Target, the head decoration protein from Blastopirellula: MSYYDAVKDNWRAFGDIEEVAYADAAGETSGVKARVIEPDEKSLAKVDGLAALPGAYATLVLWDATLAGKKPVGGGVITQFDGTKWTVQAVQGAQWNTQWRCLCIRHRA

Starting design, a 67-residue minibinder: DYKRRLRRAYEKYKRRLRRLRERGGSESEEEVLMIALFLEAKRIGKKNGLEYVVFPDEDDIFVMPFN

In silico complex, binder last:
Amino acid sequence: MSYYDAVKDNWRAFGDIEEVAYADAAGETSGVKARVIEPDEKSLAKVDGLAALPGAYATLVLWDATLAGKKPVGGGVITQFDGTKWTVQAVQGAQWNTQWRCLCIRHRA
Amino acid sequence: DYKRRLRRAYEKYKRRLRRLRERGGSESEEEVLMIALFLEAKRIGKKNGLEYVVFPDEDDIFVMPFN
């Protein structure tokens, strides 16, 4: 058993999982399991140059096994159930590439 | 030379993240470190005419489109 196989479904252990849609030039897939991690205002204020960014950035962690074979790329768009959209700015693999940590910027409504 | 600056920025991020985790830092504090890395890498990349960066020789892949 690979480490990937051991952890690929561990989104089931989190209490704050959402379902999102992911889209890029190659197409769209829905039913993607995700966590949304937004920095709080106090943490942003501690770092020079970041105090004006509340609400603009979040990391959306997408589970690879739920992406239907897609890999997140810069310029990809993630849509939450309430219609909120995020553009992927950076992607970091985690947990033997079972998770894609996507640093995203929020679309203005 | 910009590749070396980018690598140093990423290594600095990794050291800060390790130290933050050792002292029990929050997910919010970790997110701030990633944002700081992104903005630094964006500054370096734009100055050198790059549309994106990928950190070489890493298990993780950072792709940062500068649009």
């Amino acid at each position: 058993m690979s480490y990937y196989d051991a952890v690929k479904d561990n989104w089931r252990a989190f209490g704050d999982i959402e379902e999102v849609a992911y889209a890029d030039a190659a197409g769209e897939t829905s039913g993607v399991k995700a966590r949304v991690i937004e920095p709080d205002e106090k943490s942003l204020a501690k770092v020079d140059g970041l105090a004006a960014l509340p609400g603009a950035y979040a990391t959306l962690v997408l589970w690879d096994a739920t992406l239907a074979g897609k890999k997140p790329v810069g310029g990809g768009v993630i849509t939450q159930f309430d219609g909120t959209k995020w553009t992927v700015q950076a992607v970091q693999g985690a947990q033997w590439n079972t998770q894609w940590r996507c640093l995203c910027i929020r679309h203005r409504a | 030379d910009y590749k070396r600056r980018l690598r140093r920025a990423y290594e600095k991020y990794k050291r800060r993240l390790r130290r933050l985790r050792e002292r029990g830092g929050s997910e919010s504090e970790e997110e701030v470190l990633m944002i700081a890395l992104f903005l630094e890498a964006k500054r370096i990349g734009k100055k050198n005419g790059l549309e994106y960066v990928v950190f070489p020789d890493e298990d993780d892949i950072f792709v940062m489109p500068f649009n």

The site had two parts. The binder's second helix lay across a largely hydrophobic patch that included target Pro39, Leu44, Val47, Leu50, Tyr57 and Leu103, with Arg35, Asp40 and Thr59 offering polar contacts. The binder's second strand ran alongside the target strand from Gln89 to Gly93. All structures and binding effects here were computed, not measured.

In each step, swaps were made in the best design so far, called the parent, and judged against it.

Step 1 made A36V and I61T, and the predicted outcome was a gain in binding. Binder Ala36 had no lasting contact, whereas the larger valine reached target Val47. In the binder's loop, Ile61 had only grazed the target, while Thr61 formed a backbone hydrogen bond with target Gly93. Either the added packing or the longer strand pairing could have helped. Both swaps were carried forward.

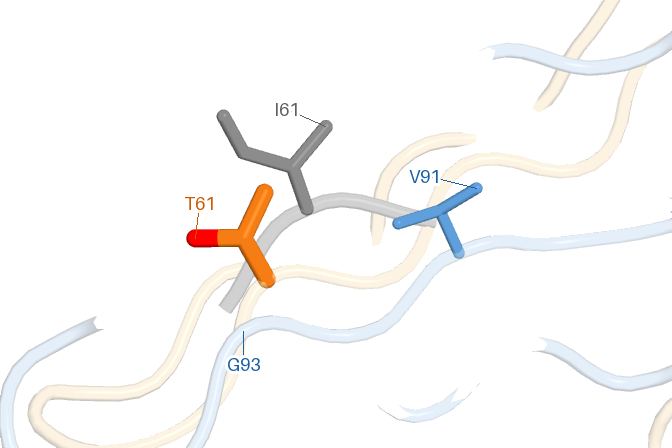
I61T beside target Val91 and Gly93, with the old side chain gray, the new one orange and target residues blue. In every panel, a dashed line is a polar contact in that particular model; the text goes by what most predictions agree on, which may be fewer bonds.

Step 2 tried E29P and F38L, whose computed effect on binding was a large reduction. Binder Glu29 had rested against target Asp40, and Phe38 against target Tyr57, Gln89, Ala90 and Leu103. The variant could not be placed reliably. Proline may have disturbed the helix, or leucine may have covered too little of the ring's footprint.

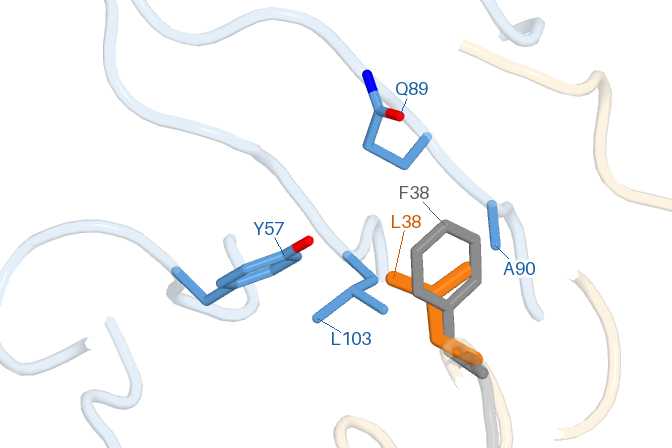
F38L overlaid on the parent's pose, with target Tyr57, Gln89, Ala90 and Leu103.

In step 3, the binder carrying F38H and K42A was predicted to fall far short of the parent. Binder His38 kept target Leu103 and hydrogen-bonded to target Tyr3, but gave up phenylalanine's other contacts, perhaps because a smaller, polar ring suited the patch poorly. Binder Lys42 had made no steady contact, and alanine only brushed target Ala90. The pose shifted, taking binder Val36 off target Val47.

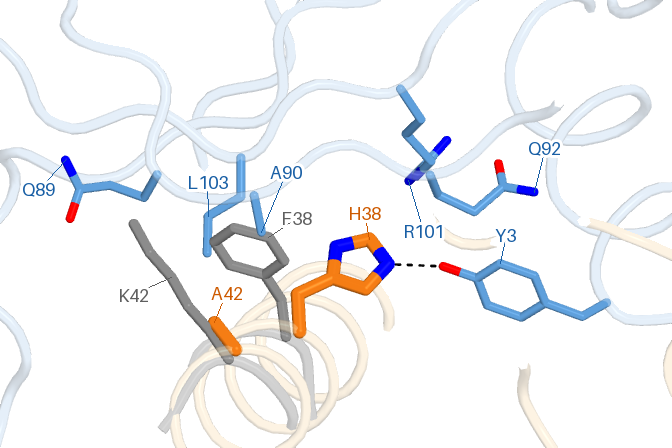
F38H and K42A, with the old binder overlaid on the new pose, near target Tyr3, Gln89, Ala90 and Leu103.

After S28K and V32F in step 4, the modelled interface was plausibly much less stable. Binder Ser28 had hydrogen-bonded to the backbone of target Glu38 and Asp40, and Val32 had nestled among target Pro39, Ser43 and Leu44. No trustworthy pose emerged, possibly because both swaps put bulk into close quarters.

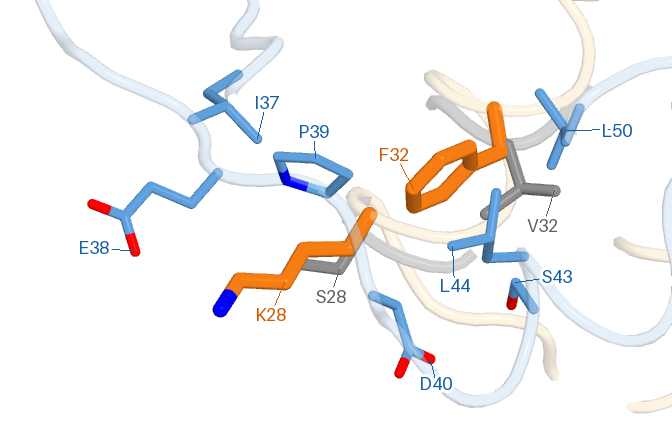
S28K and V32F among target Glu38, Pro39, Asp40, Ser43 and Leu44.

Step 5 paired E31Q with V63T, for a predicted loss of binding. Binder Gln31 kept a hydrogen bond to target Thr59, but lost glutamate's bond to that residue's backbone. Binder Val63 had paired with the backbone of target Val91, and Thr63 did not. The pose moved and binder Phe55 took over that pairing, suggesting that the strand contact had been rearranged.

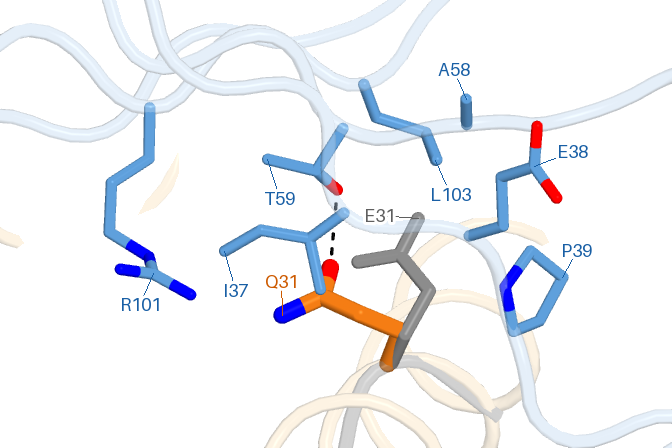
E31Q with target Ile37, Pro39, Ala58 and Thr59.

Step 6 introduced I35F and D59W, and their expected effect was a sharp drop in binding. Binder Ile35 had sat against target Pro39, Leu50 and Tyr57, while binder Asp59 had no regular partner. The variant found no convincing pose. A rigid ring may not have fitted isoleucine's space, though the tryptophan could also have been responsible.

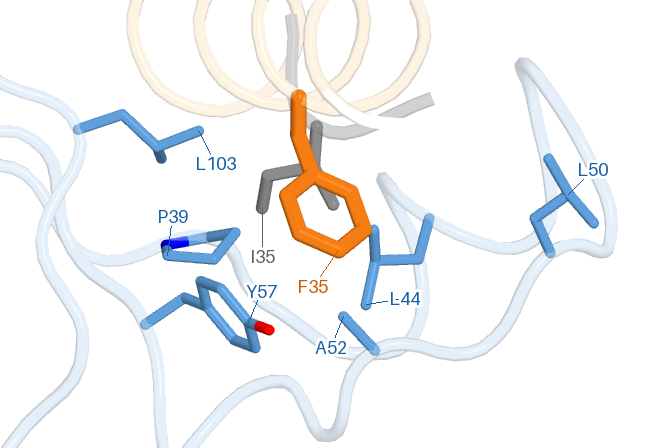
I35F among target Pro39, Leu50, Tyr57 and Leu103.

With R7Q and P65D in step 7, the binder was predicted to outperform the parent by a wide margin. Binder position 7, in the first helix, made no steady contact either way. Binder Pro65 had leaned on target Gly74 and Gln89. Asp65 kept Gly74 and added a backbone hydrogen bond with Gln89, while binder Leu39 settled onto target Leu50. Proline has no backbone NH, so replacing it plausibly extended the strand pairing, although R7Q was never tested separately. This became the parent.

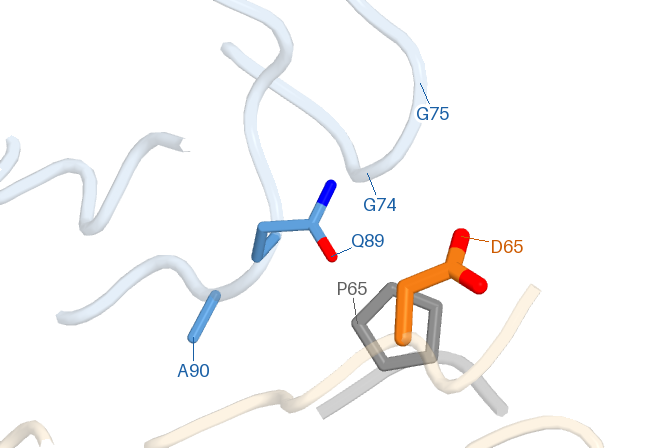
P65D beside target Gly74, Gly75, Gln89 and Ala90.

Step 8's E29S and E31N left the modelled interface about as stable as before. Binder Ser29 largely let go of target Asp40. Binder Asn31 packed less widely than glutamate, but still hydrogen-bonded to target Thr59 and added a bond to the backbone of target Ile37. Binder Thr61 also regained its pairing with target Gly93, so gains may have offset losses. The parent stayed.

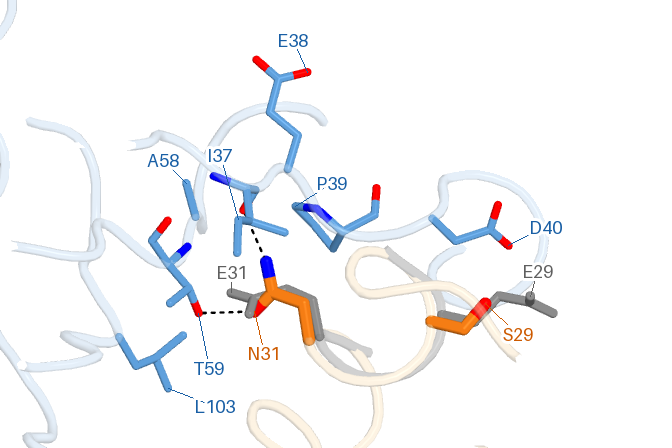
E29S and E31N near target Ile37, Pro39, Asp40 and Thr59.

In step 9, the predicted outcome of E31M and F38K was weaker binding. Binder Met31 covered much the same surface as glutamate without hydrogen-bonding to target Thr59. Binder Lys38 bonded to target Gln89 and still touched Leu103, but lost the ring's contact with target Tyr57. Either loss could have mattered.

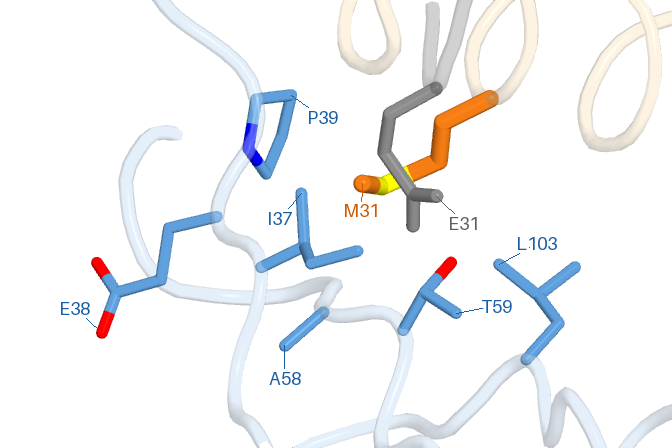
E31M against target Ile37, Glu38, Pro39, Ala58 and Thr59.

Step 10 combined L39F and M64R, which reduced computed binding. Binder Phe39 reached beyond target Leu50 to Leu53 and Tyr57, but Arg64 abandoned methionine's contact with target Ala90, and the pose shifted. A charged side chain was probably a poor partner for alanine's methyl group, though the larger ring might equally have displaced the helix.

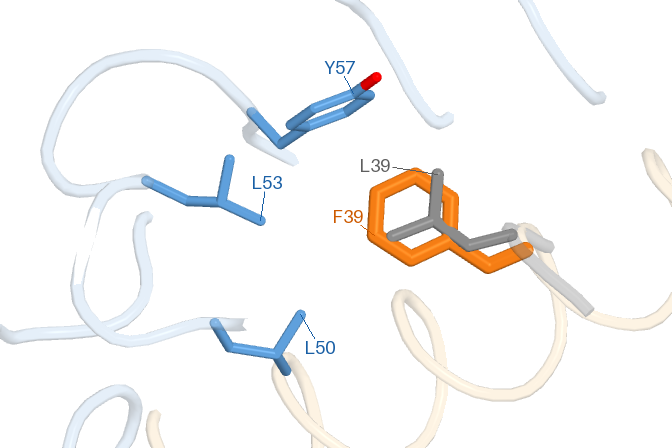
L39F with target Leu50, Leu53 and Tyr57.

Carrying E27K and F38K, the step 11 binder was expected to underperform the parent badly. Binder Glu27 had formed a salt bridge with target Arg35 and touched Ile37, and lysine did neither. Binder Lys38 again bonded to target Gln89 and lost Tyr57. The drop exceeded that of step 9, which also had F38K, hinting that a positive charge facing the target's arginine was costly.

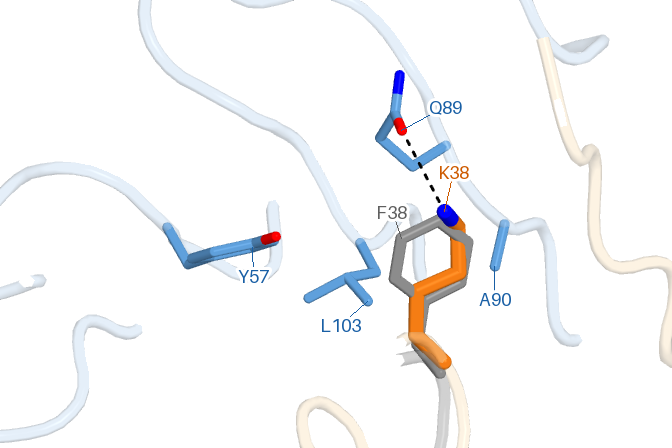
F38K with target Tyr57, Gln89, Ala90 and Leu103.

After E31D and M64L in step 12, the predicted interface was far less stable. Binder Asp31 kept target Pro39 and a hydrogen bond to Thr59, and gained a salt bridge with target Arg101, but lost glutamate's wider packing. Binder Leu64 scarcely reached target Ala90, where methionine had rested. These changes did not readily explain so large a drop.

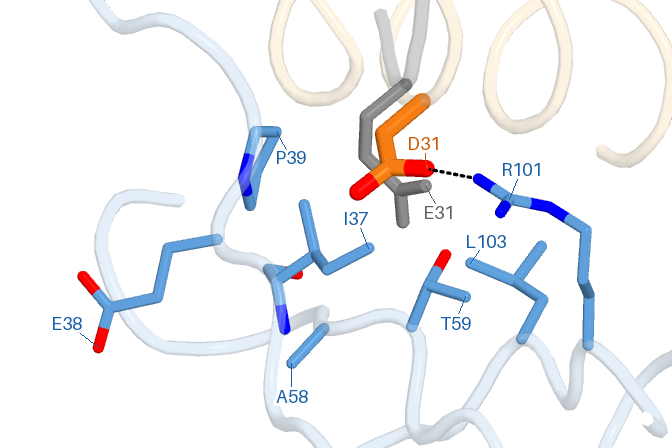
E31D near target Pro39, Thr59 and Arg101.

Step 13 made E31N and F38I, and the outcome was a large predicted loss. Binder Asn31 made the same contacts as in step 8, where it had been tolerated. That pointed toward binder Ile38, which touched target Ala90 and Leu103 but left Tyr57 and Gln89. Hydrophobicity alone apparently could not replace the flat ring.

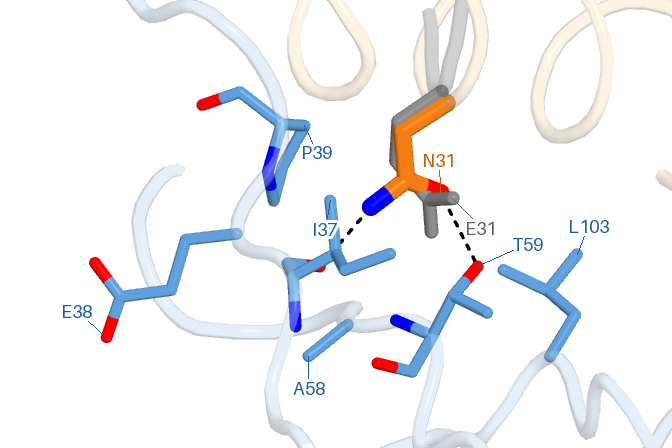
E31N with target Ile37, Pro39 and Thr59.

In step 14, the computed effect of E31Q and D60E was neutral. Binder Gln31 again kept a hydrogen bond to target Thr59. Binder Asp60 had touched target Gly93, while Glu60 only skimmed that stretch, and Thr61 recovered its backbone bond there. Glutamine's acceptability here cast suspicion on V63T in step 5. Neither swap was kept.

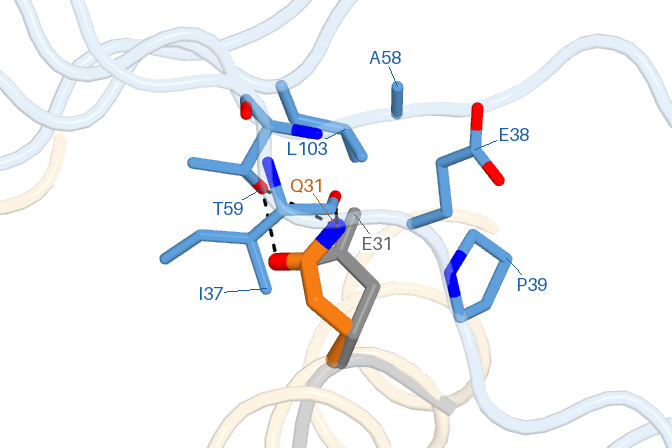
E31Q beside target Ile37, Glu38, Pro39 and Thr59.

The step 15 binder, with K12E and D65S, was predicted to match the parent, which stayed in place. Binder position 12 had no steady target contact with either charge. Binder Ser65 lost aspartate's contact with target Gly74 but kept the backbone bond with Gln89, suggesting that the negative charge was dispensable.

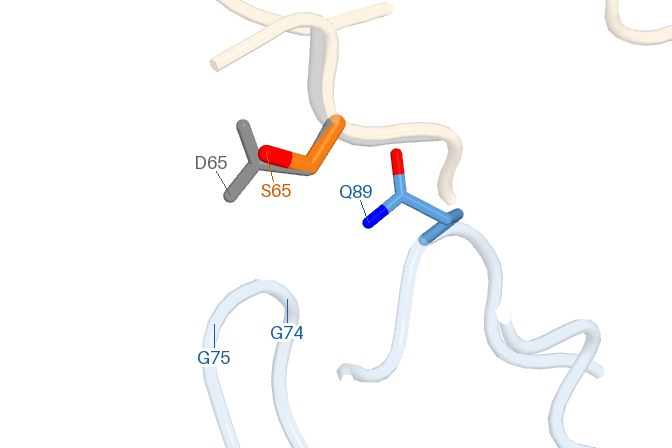
D65S beside target Gly74, Gly75 and Gln89.

With E31V and D65P in step 16, the modelled interface was plausibly less stable. Binder Val31 touched target Ile37, Pro39 and Ala58 but could offer Thr59 no side-chain hydrogen bond. Restoring binder Pro65 removed the backbone bond with target Gln89. Both swaps thus cost hydrogen bonds, and their shares could not be separated.

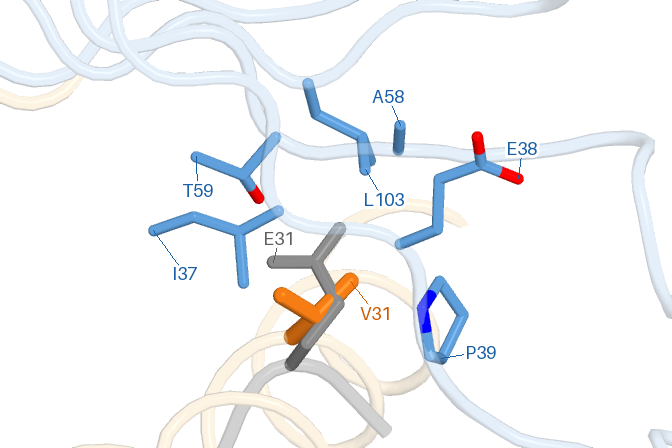
E31V against target Ile37, Pro39, Ala58 and Thr59.

Step 17 tried E31T and D60E, for a predicted gain in binding. Binder Thr31 kept just the packing on target Pro39 and a hydrogen bond to Thr59. Binder Glu60 moved from aspartate's contact with target Gly93 to Gln92, bonding to it through its own backbone. Binder Ile35 gained target Leu50 and Leu103 as Met34 and Leu39 let go of them, and Thr61 paired with Gly93. Step 14 differed only in having Gln31, so threonine was favored in this background, perhaps because it was compact yet still able to hydrogen-bond. Both swaps were carried forward.

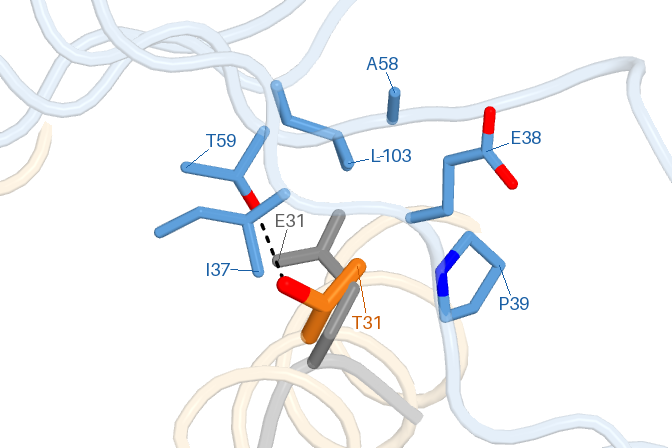
E31T with target Pro39, Ala58 and Thr59.

Step 18 made E60D and D65E, whose expected effect was a reduction in binding. Binder Asp60 still touched target Gln92 but lost the hydrogen bond, while Thr61 lost target Gly93 and Ile35 lost target Leu103. Binder Glu65 reproduced aspartate's contacts, so the loop change looked the likelier cause.

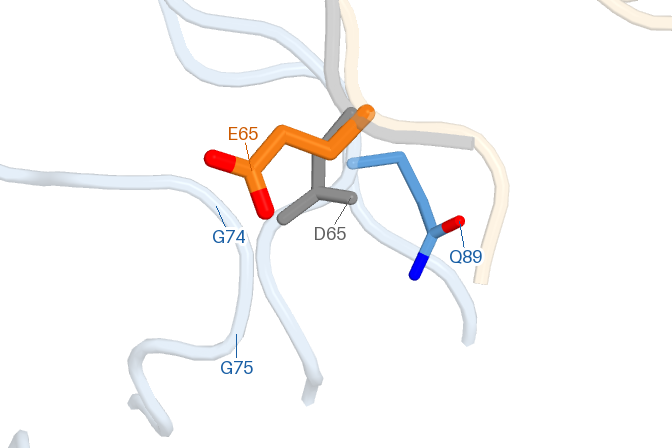
D65E beside target Gly74, Gly75 and Gln89.

The best design came from step 17 and carried R7Q, E31T, A36V, D60E, I61T and P65D. It had a confidently modelled interface and was predicted to bind far better than the start.

Final design: DYKRRLQRAYEKYKRRLRRLRERGGSESEETVLMIVLFLEAKRIGKKNGLEYVVFPDEDETFVMDFN

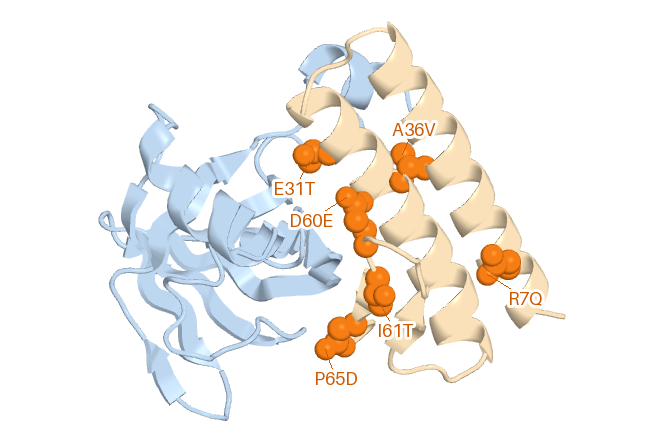
The final complex, with the target pale blue, the binder pale orange and side chains that differ from the start as orange spheres.

Because the swaps came in pairs, most preferences remained inferences. Along the binder's helix, the predictions favored acidic Glu27 facing target Arg35 and Arg101, small Ser28 by target Asp40, and Thr31 bonding to target Thr59. Binder Val32, Ile35 and Val36 supplied branched hydrophobic side chains for the patch running from target Pro39 to Leu50. Binder Phe38, against target Gln89 and Leu103, had the most consistent support, since every variant replacing it fared worse.

Along the strand, the predictions favored backbone pairing of binder Thr61, Val63 and Asp65 with target Gly93, Val91 and Gln89. Binder Glu60 lay against target Gln92, and hydrophobic Phe62 and Met64 covered target Ala90. The changes to avoid, on these predictions, were proline at binder positions 29 or 65, extra bulk at 28, 32 or 35, a positive charge at 27, a nonpolar side chain at 31, and giving up Phe38, Val63 or Met64.